# Substitutions in a minibinder for glutathione-dependent peroxiredoxin

The target is a glutathione-dependent peroxiredoxin from Pseudomonadota.

Target sequence: MIKVGEELPSAKLFKLGEKGIDTIESTEYLADKKVVIVSVPSAFSSTCSIQLPGYIEKSQEILSKGIDEIVCLAVNNAFVMKAWEKNLEASDKVTFLSDGNGEFSKAMGLLADASMIGFGEISARYAAVASNNVLESVFVEAGTALEVSTAENLLNNL

Starting binder: GMSKEEILKRMEELLKKSIEEGASPKTIKRMEQIIEKAKNEDDIDLLIDYLLLVIILAQVLPKEN

In silico complex, binder last:
């Protein structure tokens, strides 16, 4: 698992744009920014449907604390992530990017194989703060379904 | 779909395998605590989230102190 003070991995992320699927190089995208990353096991799951509205509701408060962007990741393709963004009405509040090949999650040391229940590969549920690709904090769910990776806990630790 | 009994069985199998593979006492205790919570839970969606968490602990955090 990645540790505080380490550089975030270089990986390909994806977004559904006007001309198809855009490939986003994570290191370049996150350069010169202070970001919140919220990564989840699956778009549209019940726990994610509680967690992400919290980030949307508190987005302005988070940004006011010196955060340049809130990025949501999941190991789902770009069509799924765009549909989820629309469903949550998250435009201009949280950026939804696809970790569709699991490359970012794997390199973070936070990828798991949930094929036994038909989920395929998934991200652990976590929230992180990084500045210019350097990890400052990370909150990985390890004892409950949703406790430390909430918008409320993230804000309390900014 | 997957029943509560089947979810609990898969959690126990993951715990047993993690013990055999030398997971840390901390990781084993966390899995045991999650399984106890799952025994007292009837919401299938939350039970699936607990199973996902046990899967993550077994694969991501098996040796963490």
């Amino acid at each position: 698992m990645i540790k505080v003070g380490e550089e975030l991995p270089s990986a390909k992320l994806f977004k559904l744009g006007e001309k198809g699927i855009d490939t986003i190089e994570s290191t370049e995208y996150l350069a010169d920014k202070k970001v919140v990353i919220v990564s989840v096991p699956s778009a549209f799951s019940s726990t994610c449907s509680i967690q992400l509205p919290g980030y949307i509701e508190k987005s302005q408060e988070i940004l006011s604390k010196g955060i340049d962007e809130i990025v949501c990741l999941a190991v789902n393709n770009a069509f799924v992530m765009k549909a989820w963004e629309k469903n949550l009405e998250a435009s201009d509040k949280v950026t939804f990017l696809s970790d569709g090949n699991g490359e970012f999650s794997k390199a973070m040391g936070l990828l798991a194989d949930a094929s036994m229940i038909g989920f395929g590969e998934i991200s652990a549920r976590y929230a992180a703060v990084a500045s210019n690709n350097v990890l400052e904090s990370v909150f990985v769910e390890a004892g409950t379904a949703l406790e430390v990776s909430t918008a409320e806990n993230l804000l309390n630790n900014l | 779909g997957m029943s509560k009994e089947e979810i609990l069985k898969r959690m126990e199998e993951l715990l047993k395998k993690s013990i055999e593979e030398g997971a840390s006492p901390k990781t084993i205790k966390r899995m045991e605590q999650i399984i106890e919570k799952a025994k007292n839970e009837d919401d299938i969606d939350l039970l699936i989230d607990y199973l996902l968490l046990v899967i993550i602990l077994a694969q991501v955090l098996p040796k963490e102190n």

All structures and binding effects here are computed, not measured.

## 1. Mutant Q59H

Problem: If we introduce Q59H in the binder's helix 3, should we expect improvement?

Solution: No, expect a large decline, so the starting design stays. Histidine still touches target A112 and D113 but loses glutamine's hydrogen bond to the D113 backbone, and binder L51 leaves target I117. The rigid ring probably cannot place a bonding atom where the flexible amide does.

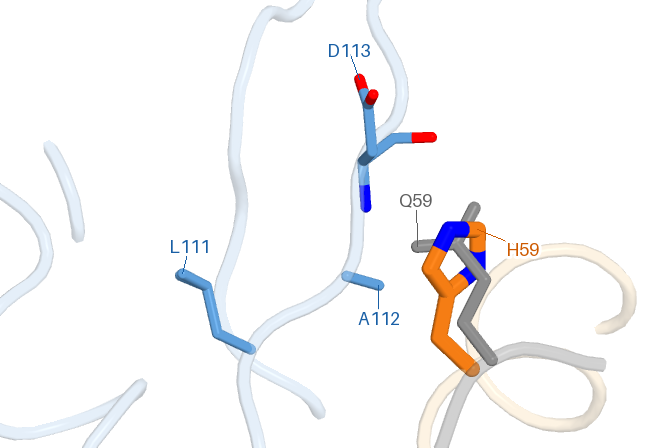
Q59H beside target L111, A112 and D113, with the old side chain gray, the new one orange and target residues blue. Only one of the repeated predictions is pictured each time, with dashes for its possible hydrogen bonds; the description keeps to bonds found in a majority of the models.

## 2. Mutant R30M

Problem: After R30M in helix 2, is the binder predicted to attach better?

Solution: No, less well. Both side chains touch target A142, so the contacts do not explain the decline. Losing arginine's charge may matter.

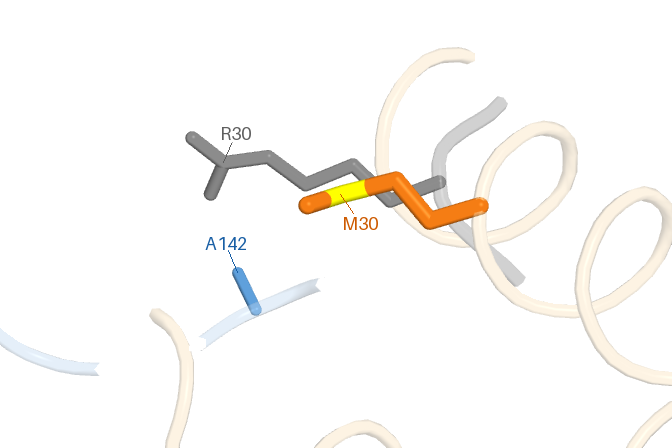
R30M next to target A142.

## 3. Mutant D45E

Problem: Following D45E in helix 3, how does binding compare with the best design so far?

Solution: Predicted binding is comparable. The longer acid keeps its charge and its contact with target S46, while binder R10 gains a hydrogen bond to the target M116 backbone. Only improvements are carried forward, so D45 stays.

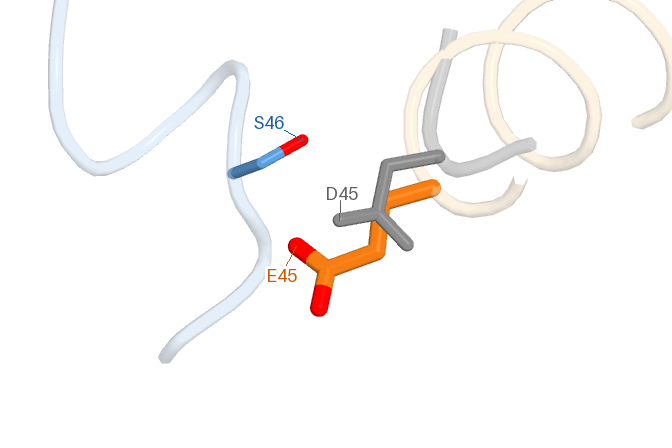
D45E next to target S46.

## 4. Mutant R10F

Problem: Should we expect R10F in helix 1 to improve the binder?

Solution: No, expect no meaningful change. Arginine touches target M116, and phenylalanine reaches I117 too. The ring suits these nonpolar neighbors, but the extra contact apparently adds little.

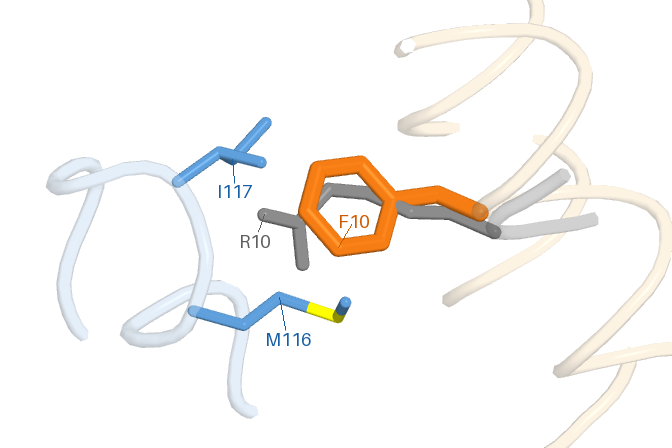
R10F with target M116 and I117.

## 5. Mutant E6D+L52I+L53D

Problem: Is attachment predicted to be better after E6D+L52I+L53D?

Solution: No, about as before. Binder position 6, in helix 1, has no lasting target contact either way. In helix 3, I52 trades target I122 for P41, and D53 only grazes target G143 and T144, where leucine lies against A142 through T144. Binder I34 newly meets target G143, perhaps compensating.

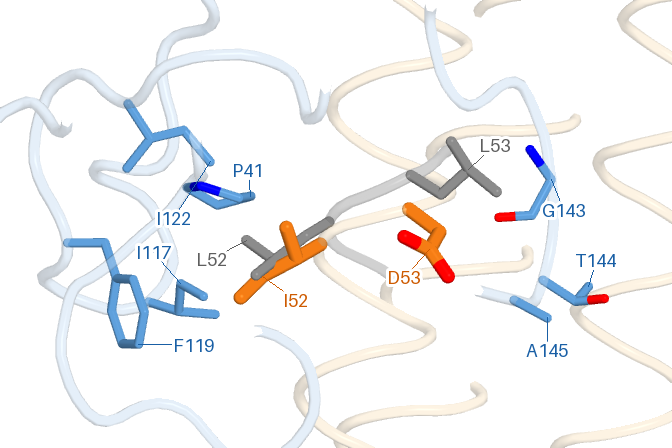
L52I+L53D among target P41, I117, F119, I122, G143 and T144.

## 6. Mutant R10E+I48L+V60Y

Problem: How does R10E+I48L+V60Y compare with the best design so far?

Solution: It is predicted to bind far worse, and cannot be placed reliably on the target. The original residues touch target M116, F119 and L110, respectively. Charge reversal in helix 1 or a bulky tyrosine in helix 3 could be responsible, but neither is isolated.

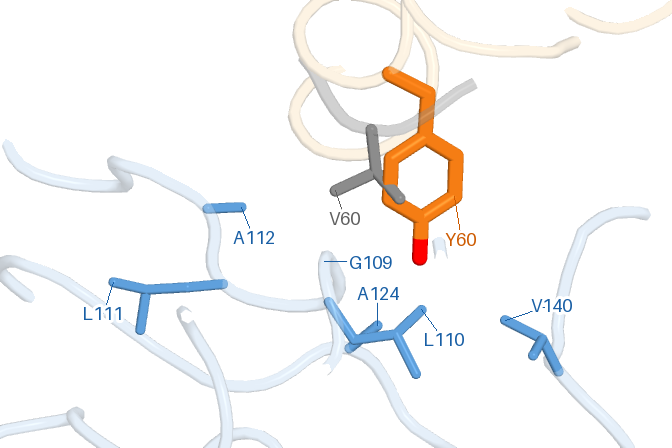
V60Y with target L110, A112, A124 and V140.

## 7. Mutant L51I

Problem: If we introduce L51I in helix 3, should the binder improve?

Solution: Yes, improvement is expected, and this becomes the best design so far. Both isomers touch target I117, leaving the gain unexplained by contacts. Branching nearer the backbone may fit this nonpolar spot more snugly.

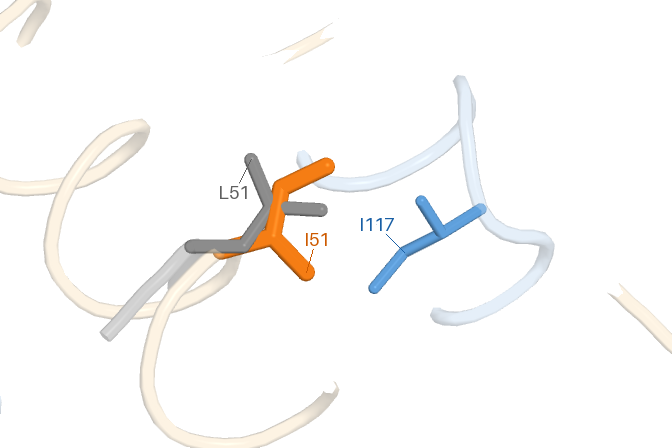
L51I beside target I117.

## 8. Mutant R10W

Problem: After R10W, does the modelled binder attach better?

Solution: No, predicted attachment is about as before. Tryptophan stays against target M116 but lacks the hydrogen bond that arginine now makes to its backbone. Binder I55 also reaches target I117. That hydrogen bond seems replaceable.

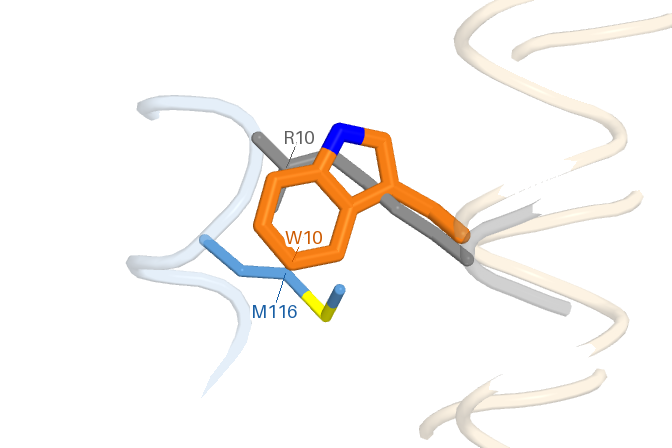
R10W beside target M116.

## 9. Mutant M2A

Problem: Following M2A in the binder's opening loop, how does binding compare?

Solution: It is predicted to be comparable. Alanine gives up methionine's contact with target I117. Binder I34 and K37 also leave target T144, while binder D45 meets target S46. The long methionine appears dispensable.

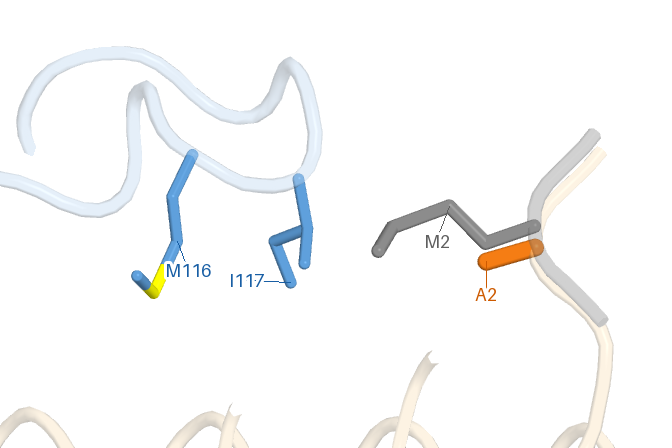
M2A with target M116 and I117.

## 10. Mutant D45E+D49E+I56Y

Problem: Should we expect improvement from D45E+D49E+I56Y, all in helix 3?

Solution: No, expect a large decline. Binder E45 hydrogen-bonds to target S46, and binder E49 exchanges hydrogen bonds to target T47 for bonding to S45 and a salt bridge with R125. Tyrosine keeps target A124 but leaves I122 for L110 and V140. Binder R10, L57 and Q59 lose contacts. Since D45E alone is neutral earlier, the lost T47 bonds or tyrosine's bulk are likelier causes.

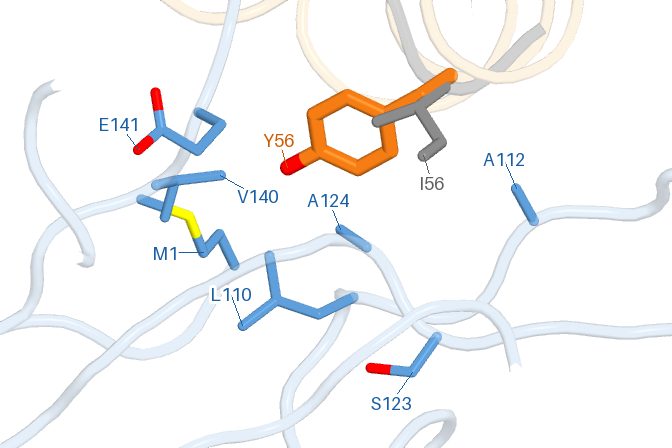
I56Y among target L110, A124 and V140.

## 11. Mutant I34A

Problem: Can you say whether I34A in helix 2 improves attachment?

Solution: Yes, the binder is predicted to attach better, and I34A is kept alongside L51I. Isoleucine rests against target T144, whereas alanine hardly reaches it. Less bulk may let the helix settle more comfortably beside this target loop.

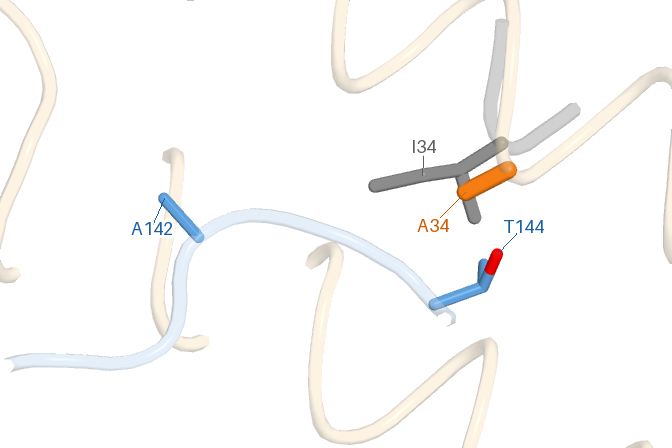
I34A near target A142 and T144.

## 12. Mutant R10M+L52V+L53Y

Problem: Following R10M+L52V+L53Y, how does the binder compare with the best design so far?

Solution: Predicted binding is worse. Methionine keeps target M116. Valine keeps target F119 and gains P41 but loses I117 and I122. Tyrosine retains leucine's contacts and hydrogen-bonds to the target A142 backbone, yet binder R30 and L57 lose that residue, and binder K37 loses packing with target T144. The ring may displace its neighbors, though its effect is not isolated.

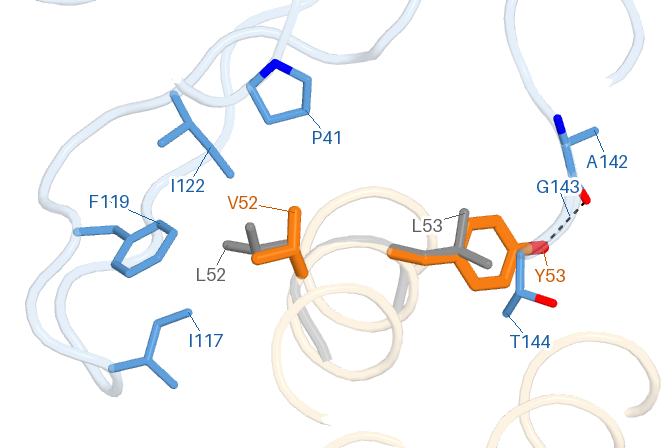
L52V+L53Y with target P41, F119, A142, G143 and T144.

## 13. Mutant K29Q+L53Q+E64L

Problem: If we introduce K29Q+L53Q+E64L, should we expect a better binder?

Solution: Yes, improvement is expected, and all three are carried forward. Binder position 29, in helix 2, stays off the interface. Q53 keeps target G143 and T144, trading contact with A142 for a hydrogen bond to the E141 backbone. In the binder's tail, E64 only brushes target M1, whereas L64 lies against target A142.

Binder R30 gains a salt bridge with target E147, and binder V60 and L61 reach target A112 and V140, respectively. An amide suits exposed backbone and leucine suits alanine, but no substitution can take sole credit.

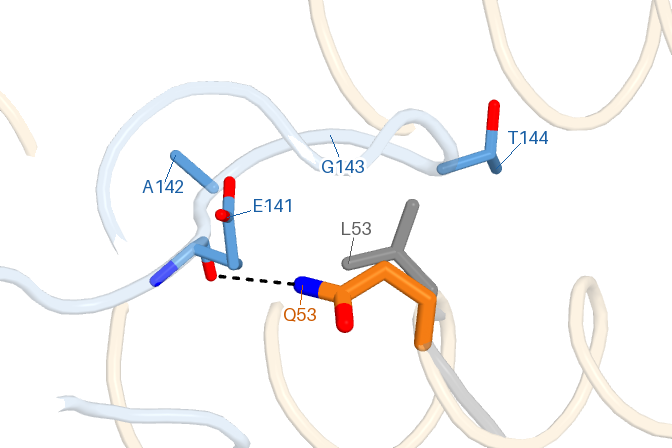
L53Q beside target E141 through T144.

## 14. Mutant L52A

Problem: After L52A, is the binder predicted to attach better?

Solution: No, about as before. Leucine contacts target I117, F119 and I122, while alanine merely skims I117 and I122. Binder I55 gains contact with target I117, possibly offsetting the loss.

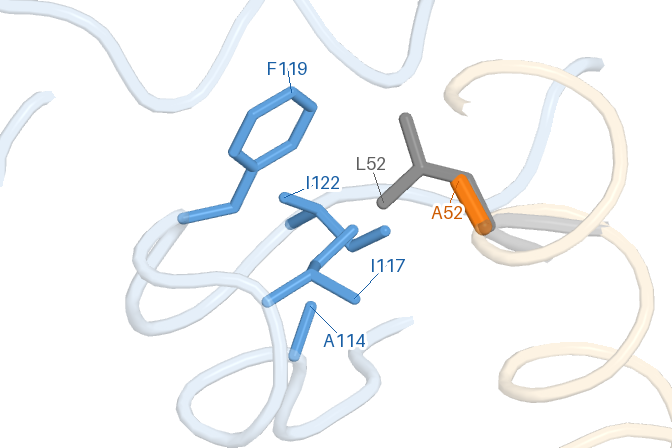
L52A facing target A114, I117, F119 and I122.

## 15. Mutant I56V

Problem: How does I56V compare with the best design so far?

Solution: Computed binding is comparable. Valine, one carbon smaller, keeps target A124 and loses I122. A compact, branched nonpolar side chain seems sufficient here.

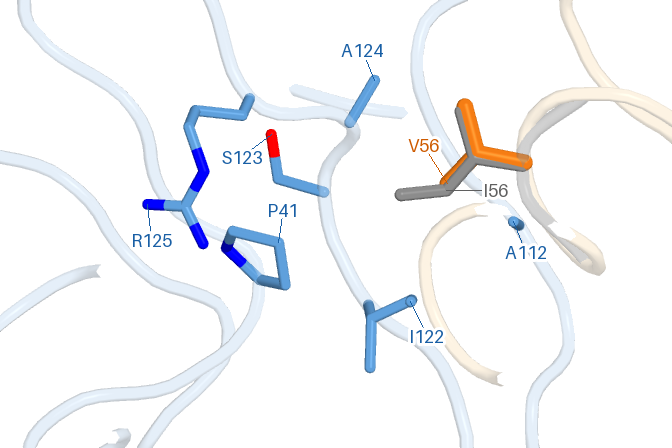
I56V near target I122 and A124.

## 16. Mutant D49N+Y50F+Q59L

Problem: Should D49N+Y50F+Q59L, all in helix 3, improve the binder?

Solution: No, expect a large decline and a shifted pose. Binder N49 loses aspartate's hydrogen bonds to target T47 and makes a backbone hydrogen bond with target T144. Phenylalanine loses tyrosine's contact with T144. Leucine meets target L110 through A112 but cannot bond to the D113 backbone. Despite new contacts elsewhere, binder R30 also loses its salt bridge. The lost polar bonds probably help align the helix, though their roles are not separated here.

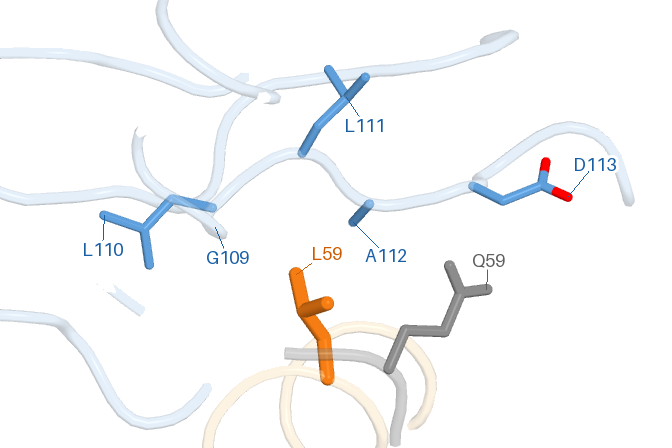
Q59L alongside target G109 through D113.

## 17. Mutant Q53R

Problem: Is attachment predicted to be better after Q53R?

Solution: No, it is predicted to weaken. Arginine hydrogen-bonds to the target backbone at G143 and A145 instead of E141. Binder R30 loses its salt bridge with target E147, and binder K37 its hydrogen bond to target T144, though both find other contacts. Another long, positive side chain may disturb these basic residues.

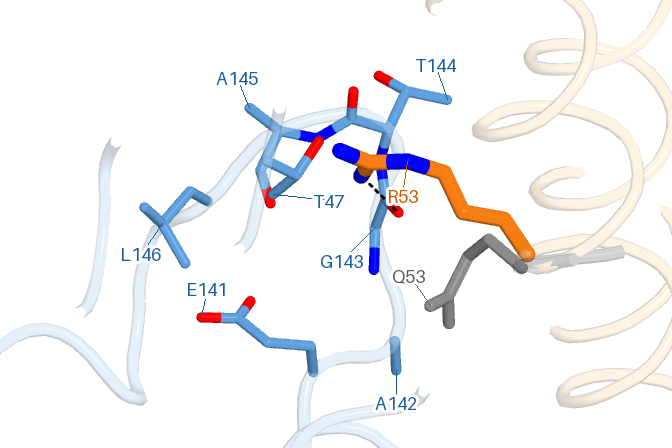
Q53R beside target E141 through A145.

## 18. Mutant R30M+K37R+L57A

Problem: Following R30M+K37R+L57A, how does binding compare?

Solution: It is predicted to be far worse. Arginine preserves lysine's hydrogen bond to target T144. Methionine touches target A142 and G143 but cannot pair with E147. Alanine, in helix 3, loses target A142, and binder L61 and L64 lose target V140 and A142, respectively. R30M alone hurts earlier, so it probably contributes, and L57A may loosen the tail.

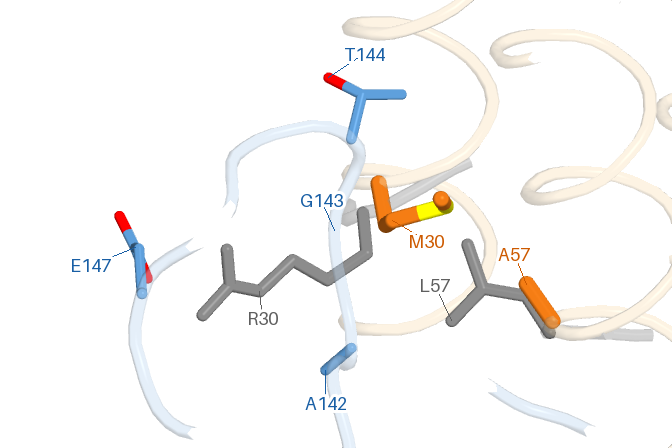
R30M+L57A with target A142, G143, T144 and E147.

## 19. Mutant L46Q+I56M+L61I

Problem: If we introduce L46Q+I56M+L61I, should we expect improvement?

Solution: No, expect a large decline. In helix 3, Q46 loses leucine's faint contact with target S46, while methionine adds target A112 to I122 and A124. In the tail, I61 keeps target A142 but loses V140. Polar bonds to target E147, T144 and the T47 backbone disappear. Methionine's length may nudge the binder out of position, but the cause is not isolated.

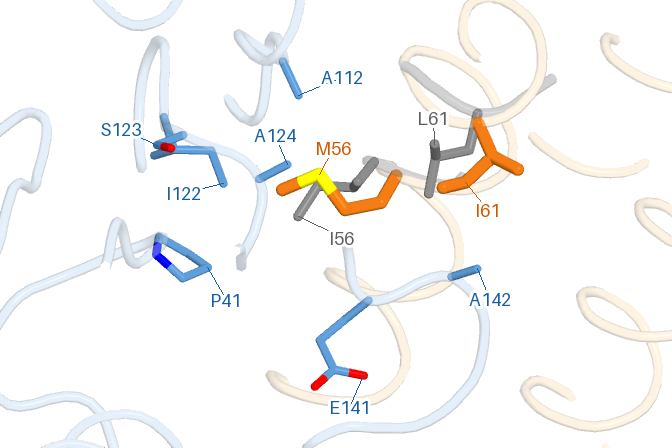
I56M+L61I among target A112, I122, A124 and A142.

## The best design and what this target wants

The best design overall is mutant 13, carrying K29Q+I34A+L51I+L53Q+E64L. It is predicted to bind far better than the start, with a confidently modelled interface.

Final binder: GMSKEEILKRMEELLKKSIEEGASPKTIQRMEQAIEKAKNEDDIDLLIDYILQVIILAQVLPKLN

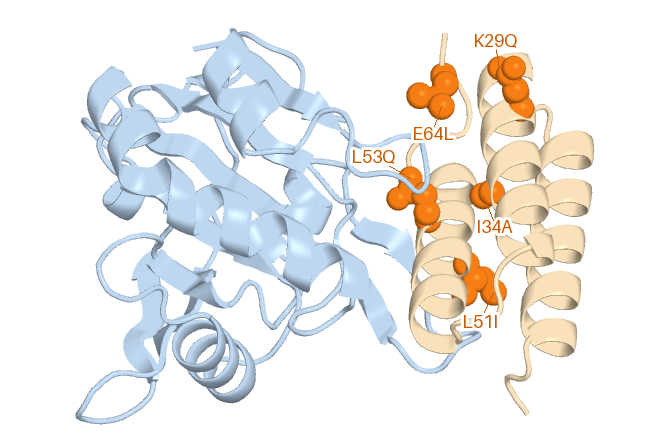
The final complex, with the target pale blue, the binder pale orange and side chains that differ from the start as orange spheres.

The predictions favor well-placed polar groups on the binder: glutamine at 59 for the target D113 backbone, glutamine over arginine at 53 for the target E141 backbone, and arginine at 30 near target E147. Aspartate at 49, bonding to target T47, also looks valuable, though it changes only in combinations.

They also favor moderately sized nonpolar side chains: isoleucine at 51 against target I117, isoleucine or valine at 56 against target A124, and, less certainly, leucines at 57, 61 and 64 around target V140 and A142. Binder position 34 does better with alanine, while 2, 10, 45 and 52 tolerate the single substitutions tried.

The predictions argue against replacing binder Q59 or R30, placing arginine at 53 and, tentatively, enlarging position 56. New contacts seem a poor exchange for those polar anchors.